# Shaping a nanobody against a bacterial globin

The starting design is a 120-residue nanobody with no settled position on its target, a globin from Alphaproteobacteria. Every structure and every effect on binding described here comes from a prediction model, so these are presumably sensible guesses and not measurements.

Target sequence: MVGVTQTQEQLIEQSLTHYAARHGDPYDAAFQKLYAAAPHYEGLFVLDTDEGLRRNMMRTTLEMIATYIDDAYAAENLVTGARLVHLTYEITDDFDLFFQITRDVIAEGCADIWSDAHAAAWNTMLKDFEKARV

Starting nanobody: QVQLQESGGGLVQAGGSLRLSCAASGSSRRRLFTGWYRQAPGKEREQVAGISLFGTTKYADSVKGRFTISRDNDTVYLQMNSLKPEDTAVYYCAASKRLVADSPSEYDYWGQGTQVTVSS

Folding the sequences together gives this model.
């Protein structure tokens, strides 16, 4: 079937654009989900009193996703480097969790347009990120 | 390709207001940060304000409290109040594939510029 379908990059970009237009910044929803899934994280952020670290985590995650839209290889290199920094701080397995949480937040906020194609596009990207390591 | 079109420039008396618009055509995707730059004669181009796709804003110290950046879908606005003669410049809209862009080299698309002239 020669279908008129959106590419992976188009589906991911549409998700981000749609979410931003309707909901703005996913930050609050993402950290609410993180705390529900992994309650010990509230204790880890007690010194993050101005929320600077958490907001940087959200920004960096979104930037890696945005980079993937344009250049998957560049995004994978960014993820590889970020994993190395997390190894230095002994925060290893939780890195992939936050990408999964971000996907879930975007999917829920885009429920009116979300399809199997959107889910496949995001899941392929997340698998590429999960493989991006030294 | 993304093409940016500025509008809303012109001549205004000191203390007045102008609203600049930056409209994008072509692909609406890959504009994750939009900035306004200005360049006065004989001076380097400087960042005035910026806004991310998700609404995070930044301002140069010289315009804080007077200028407001905002966005509505594909259009980014710069409301300029309490204008001063030193605000006279060509104003450029620029857009980046990054969520934060701090220098001109981090922007992927630039508009042609619109003249703002503030008379005494």
């Amino acid at each position: 079937m020669v279908g008129v379908t959106q590419t992976q990059e188009q589906l991911i970009e549409q998700s981000l654009t749609h979410y931003a237009a309707r909901h703005g910044d996913p930050y609050d929803a993402a950290f609410q989900k993180l705390y529900a899934a992994a309650p010990h994280y509230e204790g880890l952020f007690v010194l993050d009193t101005d929320e600077g670290l958490r907001r940087n985590m959200m920004r960096t995650t979104l930037e890696m996703i945005a980079t993937y839209i344009d250049d998957a290889y560049a995004a994978e290199n960014l993820v590889t480097g970020a994993r190395l920094v997390h190894l230095t701080y002994e925060i290893t397995d939780d890195f992939d969790l936050f990408f999964q949480i971000t996907r879930d937040v975007i999917a829920e906020g885009c429920a009116d347009i979300w399809s199997d194609a959107h889910a496949a596009a995001w899941n392929t990207m997340l698998k590429d990120f999960e493989k991006a390591r030294v | 390709q993304v093409q940016l079109q500025e509008s809303g420039g012109g001549l205004v008396q000191a203390g007045g207001s102008l609203r600049l618009s930056c409209a994008a055509s072509g692909s609406s995707r890959r504009r994750l940060f939009t900035g306004w730059y200005r360049q006065a004669p004989g001076k380097e181009r400087e960042q005035v304000a910026g806004i991310s796709l998700f609404g995070t804003t930044k301002y140069a110290d010289s315009v804080k409290g007077r200028f407001t950046i905002s966005r509505d879908n594909d259009t980014v606005y710069l409301q300029m109040n309490s204008l001063k003669p030193e605000d006279t410049a060509v104003y450029y809209c620029a857009a980046s594939k990054r969520l934060v862009a701090d220098s001109p080299s981090e922007y992927d698309y630039w508009g042609q510029g619109t003249q703002v002239t503030v008379s005494s």

Residues are numbered sequentially along each chain, not by an antibody numbering scheme. All substitutions are in the nanobody, whose binding loops are called CDR1, CDR2 and CDR3. Each mutant is made from the best design so far and compared with it.

## CDR3 and CDR2 on the target surface

What happens when V100F puts an aromatic ring in place of a small branched side chain in CDR3?

Result: Predicted binding is improved, and V100F is carried forward. The nanobody now takes up a defined position. F100 lies against the target's R59 and L62, and its backbone forms a hydrogen bond with the target's E63. A phenyl ring reaches farther than valine, and it probably helps by covering both the leucine and the hydrocarbon part of the arginine.

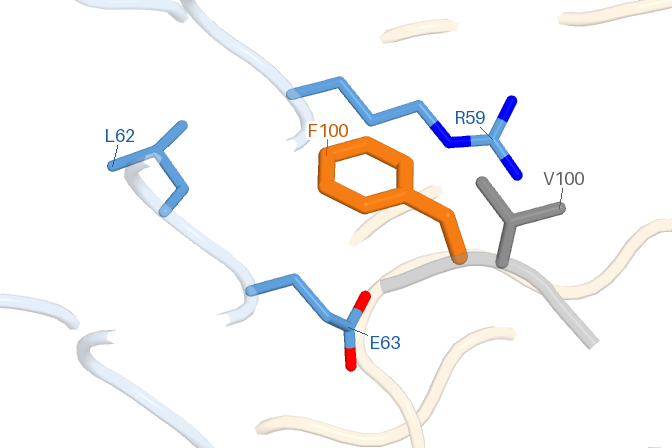
V100F is shown beside target R59, L62 and E63, with the old side chain in gray, the new one in orange and target residues in blue. Throughout, dashed lines are the polar contacts of just the one model drawn; the text goes by what most predictions agree on, which may be fewer bonds.

How does the design respond to L53I + T56Q in CDR2?

Result: The pair is computed to be favorable, and both substitutions stay. I53 rests on the target's T17 and A20, just as L53 does. T56 forms a hydrogen bond with the target's D25, whereas the longer Q56 leans against that residue.

In CDR3, F100 gains side-chain contact with target E63. The backbone hydrogen bonds from L99 and F100 to E63 disappear, as does a salt bridge between nanobody D102 and target R59. A closer fit may outweigh these polar losses, but neither substitution can be credited alone.

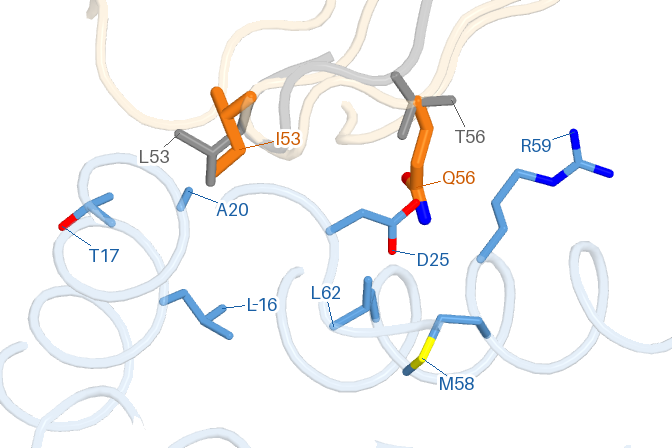
L53I + T56Q is shown among target residues including T17, A20, D25 and R59.

## CDR1 and its neighbors in CDR2

What is the effect of R29L, which exchanges a positive charge in CDR1 for a hydrophobic side chain?

Result: By the model, this mutant is more likely to bind, so it becomes the best design so far. Neither R29 nor L29 keeps in contact with the target. The visible difference lies in CDR2, where Q56 gains a hydrogen bond to target D25. The effect is presumably indirect, perhaps through the way the loops settle.

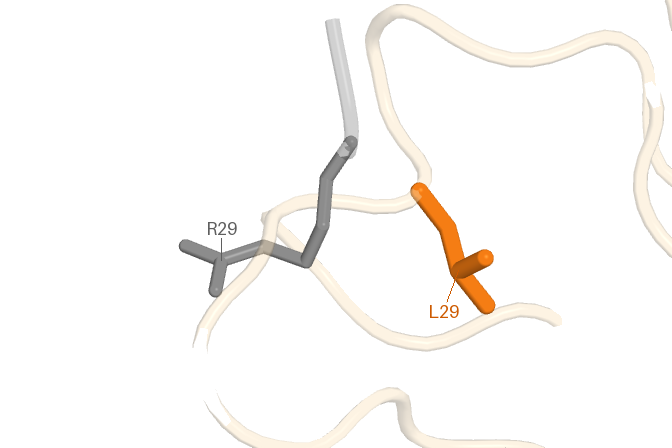
R29L is shown with the old nanobody laid onto the new pose and no target residue near enough to draw.

How does F54Y + Q56S fare, adding a hydroxyl to one CDR2 side chain and shortening another?

Result: Predicted binding is sharply reduced, and the pair is dropped. In the best design so far, F54 nestles among the target's L16, A20, G24, P26 and L62, and its backbone forms a hydrogen bond with the backbone of target D25. Q56 has its own hydrogen bond to D25 and lies along both that residue and target R59.

The mutant has no reliable placement at all. Tyrosine's hydroxyl may be hard to fit into such nonpolar surroundings, and serine may be too short to do the work of glutamine. Either could be responsible.

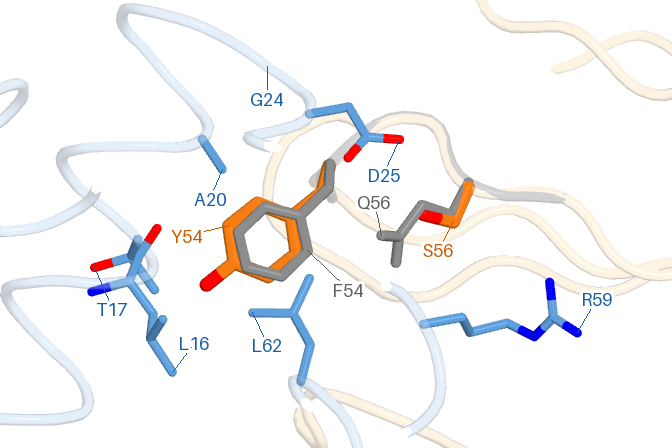
F54Y + Q56S is laid onto the earlier design's pose, near target residues including L16, A20, D25, R59 and L62.

What follows from S28T + R31V, which places two beta-branched residues in CDR1?

Result: This mutant is computed to be strongly unfavorable and is set aside. Neither position holds a lasting contact with the target before or after, yet the nanobody shifts. Its R30 now meets target E13, L99 meets target L62, and F100 meets target R59. Meanwhile Q56 lets go of target D25, and R98 loses a salt bridge with target D70.

Side chains that branch next to the backbone restrict a loop's shape, which may explain how the change spreads to the interface.

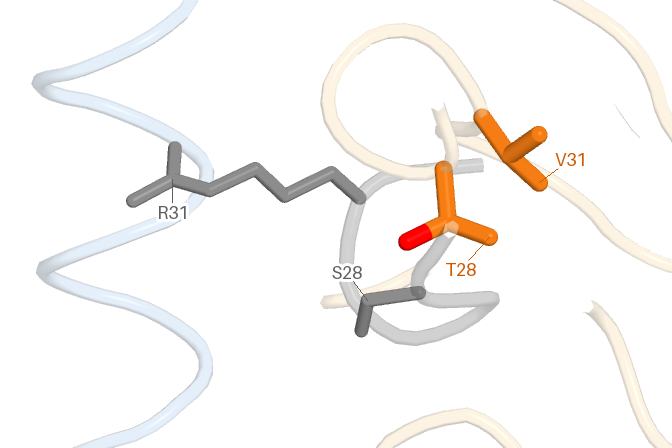
S28T + R31V is shown with the old nanobody laid onto the new pose and no target residue within drawing range.

What does the model make of F33Y + S52N, in CDR1 and CDR2 respectively?

Result: Predicted binding is improved, and both substitutions are carried forward. Y33, like F33, makes no consistent contact with the target. N52 just brushes target R59, which S52 does not steadily reach. The nanobody's K58 also comes to lie against R59, although both are positively charged.

In CDR3, R98 loses its salt bridge with target D70, L99 leaves target A66, and F100 leaves target L62. These contacts do not readily explain the gain, but they suggest that the salt bridge is dispensable.

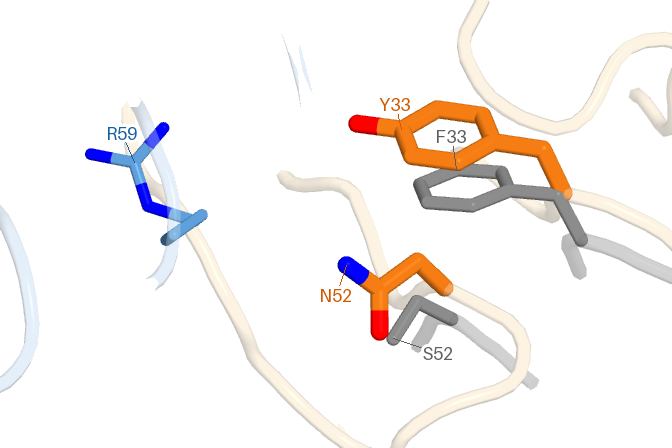
F33Y + S52N is shown with target R59.

## CDR2 and the surface around target D25

What happens with F54N, which replaces a CDR2 ring with a small polar amide?

Result: The mutant is far less likely to bind, by the model, and F54 stays. The phenylalanine sits against target L16, A20, G24, P26 and L62, while with asparagine the model finds no dependable arrangement for the complex. An amide covers less surface than the ring, and these side chains offer it little in the way of hydrogen-bond partners.

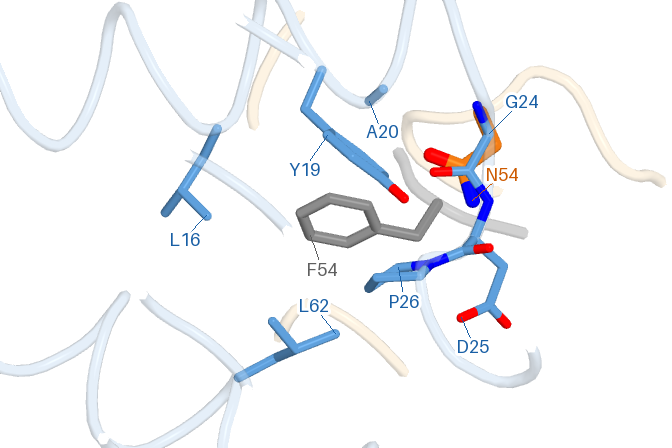
F54N is shown among target residues including L16, A20, G24, P26 and L62.

How does F54L compare, with a hydrophobic but nonaromatic side chain at the same position?

Result: Here too, predicted binding is greatly reduced, and the substitution is discarded. The nanobody again loses its defined position, and with it the fit against the patch around target L16, P26 and L62. Hydrophobicity alone appears insufficient. The patch probably needs the size and flat face of the ring, which neither leucine nor asparagine supplies.

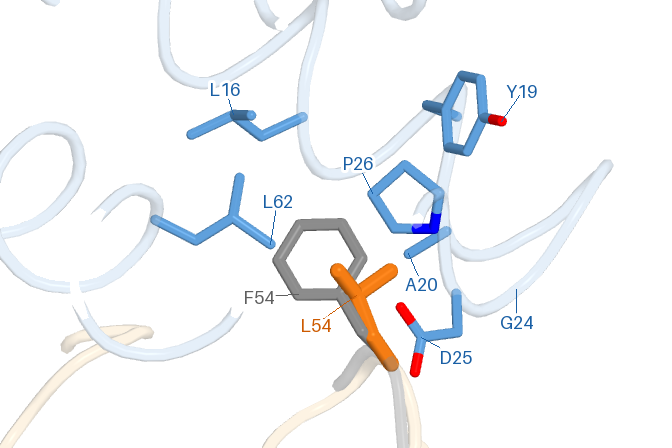
F54L is laid onto the earlier design's pose, among target residues including L16, A20, P26 and L62.

What does Q56T + F100V do, returning two positions to their starting residues?

Result: The pair is computed to be highly unfavorable, so Q56 and F100 remain. In the best design so far, Q56 forms a hydrogen bond with target D25 and lies along D25 and R59, while F100 rests on target E63. With the shorter side chains, no convincing complex emerges. This agrees with the earlier gain from V100F, though it does not show how much each reversal costs.

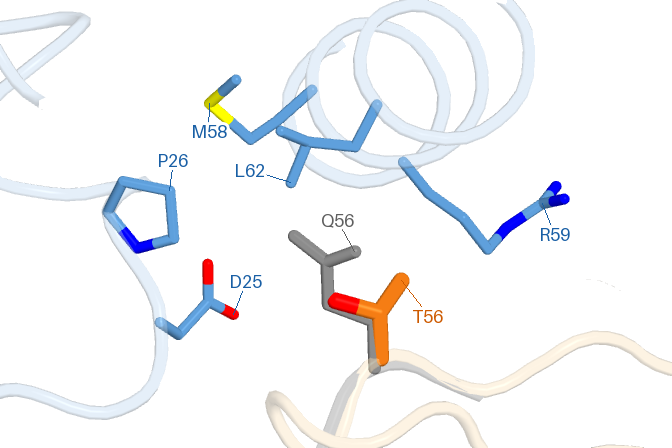
Q56T is laid onto the earlier design's pose, near target residues including D25, P26 and R59.

## The edges of the interface

What is the effect of R31D, a charge reversal in CDR1?

Result: Predicted binding is essentially unchanged, and the best design so far keeps R31. Neither side chain engages the target steadily, so the charge here seems to matter little. The earlier loss with S28T + R31V is therefore hard to blame simply on removing arginine, although that mutant comes from a slightly different design.

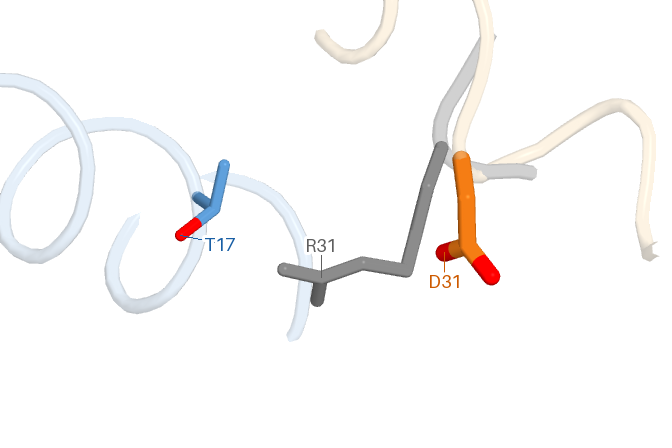
R31D is shown with target T17.

How does the design take F54L + T57W, which removes one ring from CDR2 and adds a larger one nearby?

Result: By the model, binding becomes much less likely, and neither substitution is kept. Beforehand, F54 fills its nonpolar patch and T57 only grazes target R59. Afterward, the nanobody cannot be placed with confidence. F54L alone has the same effect, so the tryptophan evidently does not compensate, and whether it does harm of its own is unknown.

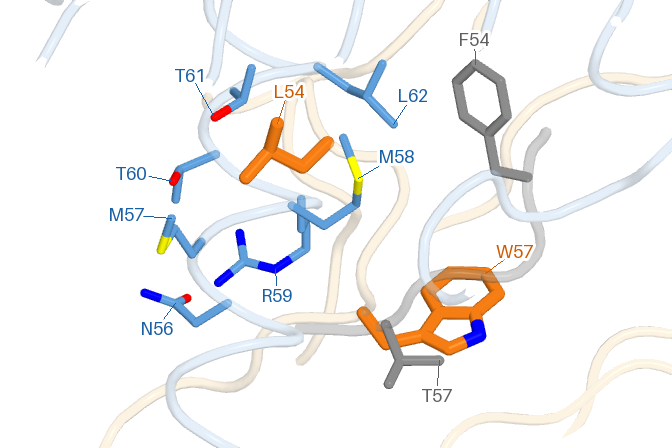
F54L + T57W is laid onto the earlier design's pose, beside target residues including M58, R59 and L62.

What comes of T57Y + R98N, which enlarges a CDR2 side chain and removes a charge from CDR3?

Result: Predicted binding is reduced by a wide margin, and the mutant is left behind. Y57 touches target R59 only lightly, as T57 does, so the ring adds little contact. R98 lies against target D70, whereas N98 hardly reaches it. Losing a long, positive side chain beside an acidic residue is a plausible cause, but the tyrosine may contribute too.

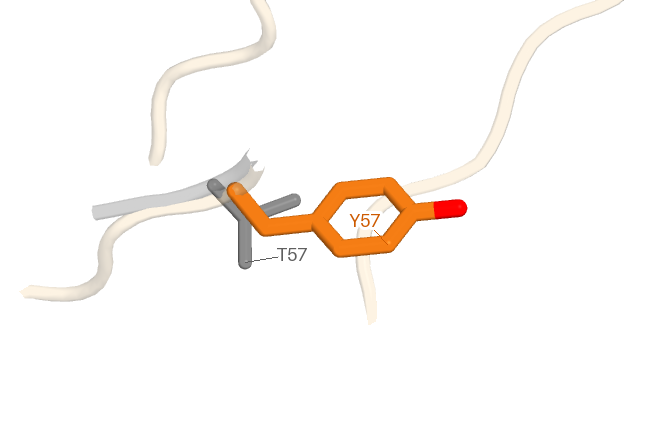
T57Y is shown with no target residue close enough to draw.

## Central side chains of CDR3 and CDR2

What happens when L99N puts a polar residue of similar size in place of a CDR3 leucine?

Result: The substitution is computed to be very unfavorable, so L99 is retained. Leucine makes a firm nonpolar contact with target L16. Asparagine only skims target E13, L16, T17, A66 and I69. The likely lesson is that scattered light touches do not replace a snug hydrophobic contact, especially when a polar group must give up water to make them.

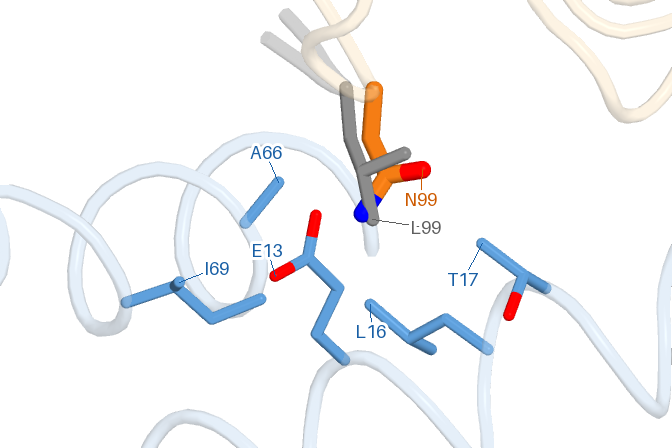
L99N is shown among target E13, L16, T17, A66 and I69.

How does F54M fare, with a long, flexible, nonpolar side chain in CDR2?

Result: Predicted binding is much reduced, and F54 again stays. Methionine could in principle bend to follow the patch formed by target L16, A20, G24, P26 and L62, yet the complex has no well-defined structure. Together with the asparagine and leucine mutants, this points to a need for the rigid, flat shape of phenylalanine.

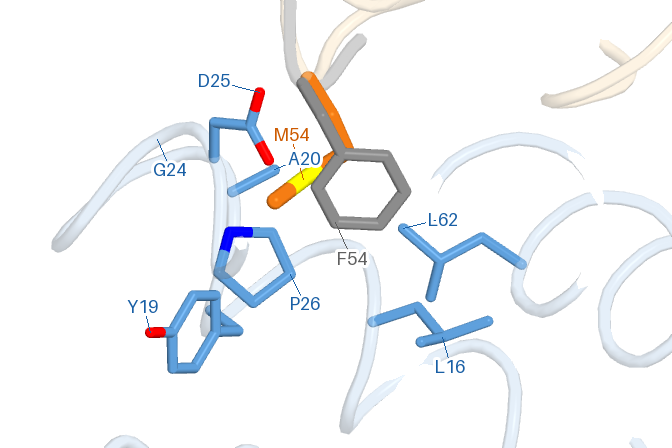
F54M is laid onto the earlier design's pose, among target residues including L16, A20, P26 and L62.

What does L99V + F100Y do, shortening one CDR3 side chain and adding a hydroxyl to the next?

Result: The model finds this mutant far less likely to bind, and it is not adopted. The nanobody shifts. V99 lies against target E63 instead of L16, Y100 moves from E63 to target R59, and both form backbone hydrogen bonds with E63. The nanobody's R31 gains a salt bridge with target E13 and a hydrogen bond to the backbone of target A66.

At the same time, F54 loses target L16, Q56 loses target R59, and K58 moves away from the like charge of R59. The new polar bonds apparently cannot make up for uncovering L16, though the roles of the two substitutions cannot be separated.

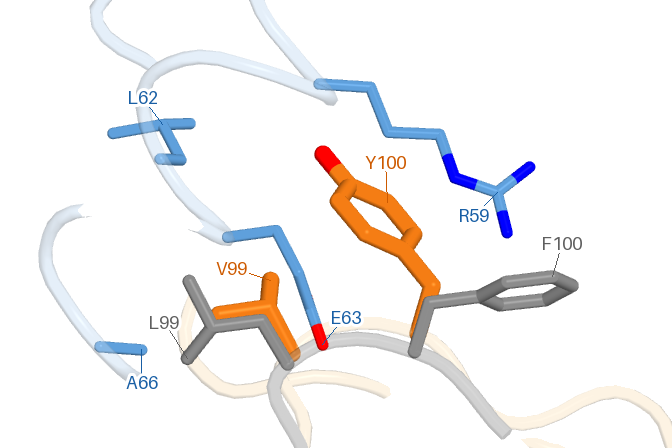
L99V + F100Y is shown with the old nanobody laid onto the new pose, beside target R59, L62, E63 and A66.

## The whole interface

The best design overall carries R29L + F33Y + S52N + L53I + T56Q + V100F. Its predicted binding is far better than that of the starting design, and the model places it confidently on a mostly helical surface of the globin.

Final nanobody: QVQLQESGGGLVQAGGSLRLSCAASGSSLRRLYTGWYRQAPGKEREQVAGINIFGQTKYADSVKGRFTISRDNDTVYLQMNSLKPEDTAVYYCAASKRLFADSPSEYDYWGQGTQVTVSS

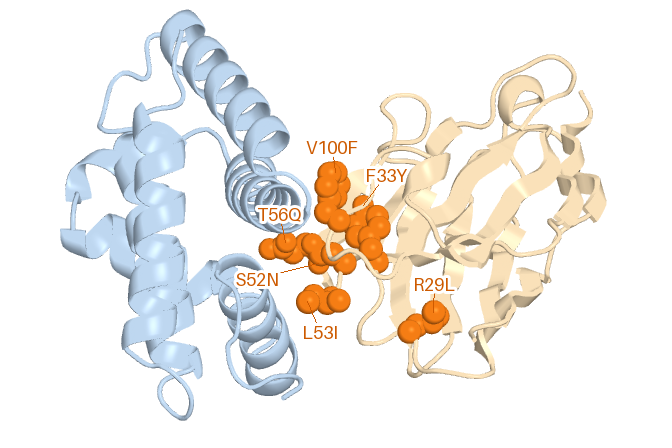
The whole final complex is shown with the target in pale blue, the nanobody in pale orange and the side chains that differ from the start as orange spheres.

The predictions favor a nonpolar core built from CDR2 and CDR3. The clearest preference is for phenylalanine at nanobody position 54, against target L16, A20, G24, P26 and L62. Leucine at 99 also covers target L16, and a branched hydrophobic residue at 53 rests on target T17 and A20. At 100, phenylalanine is favored over valine and ends up against target E63.

Around this core, the favored design has long polar side chains: Q56 reaching target D25 and R59, and R98 beside target D70. The evidence for these is weaker because they change only in pairs. The nanobody's K58 is tolerated next to target R59 despite the like charge.

The predictions argue against a nonaromatic residue at 54, a polar replacement for L99, and trading hydrophobic contact with target L16 for extra hydrogen bonds or salt bridges. CDR1 also calls for care: it accepts a charge reversal at 31, but other changes there can alter predicted binding without touching the target.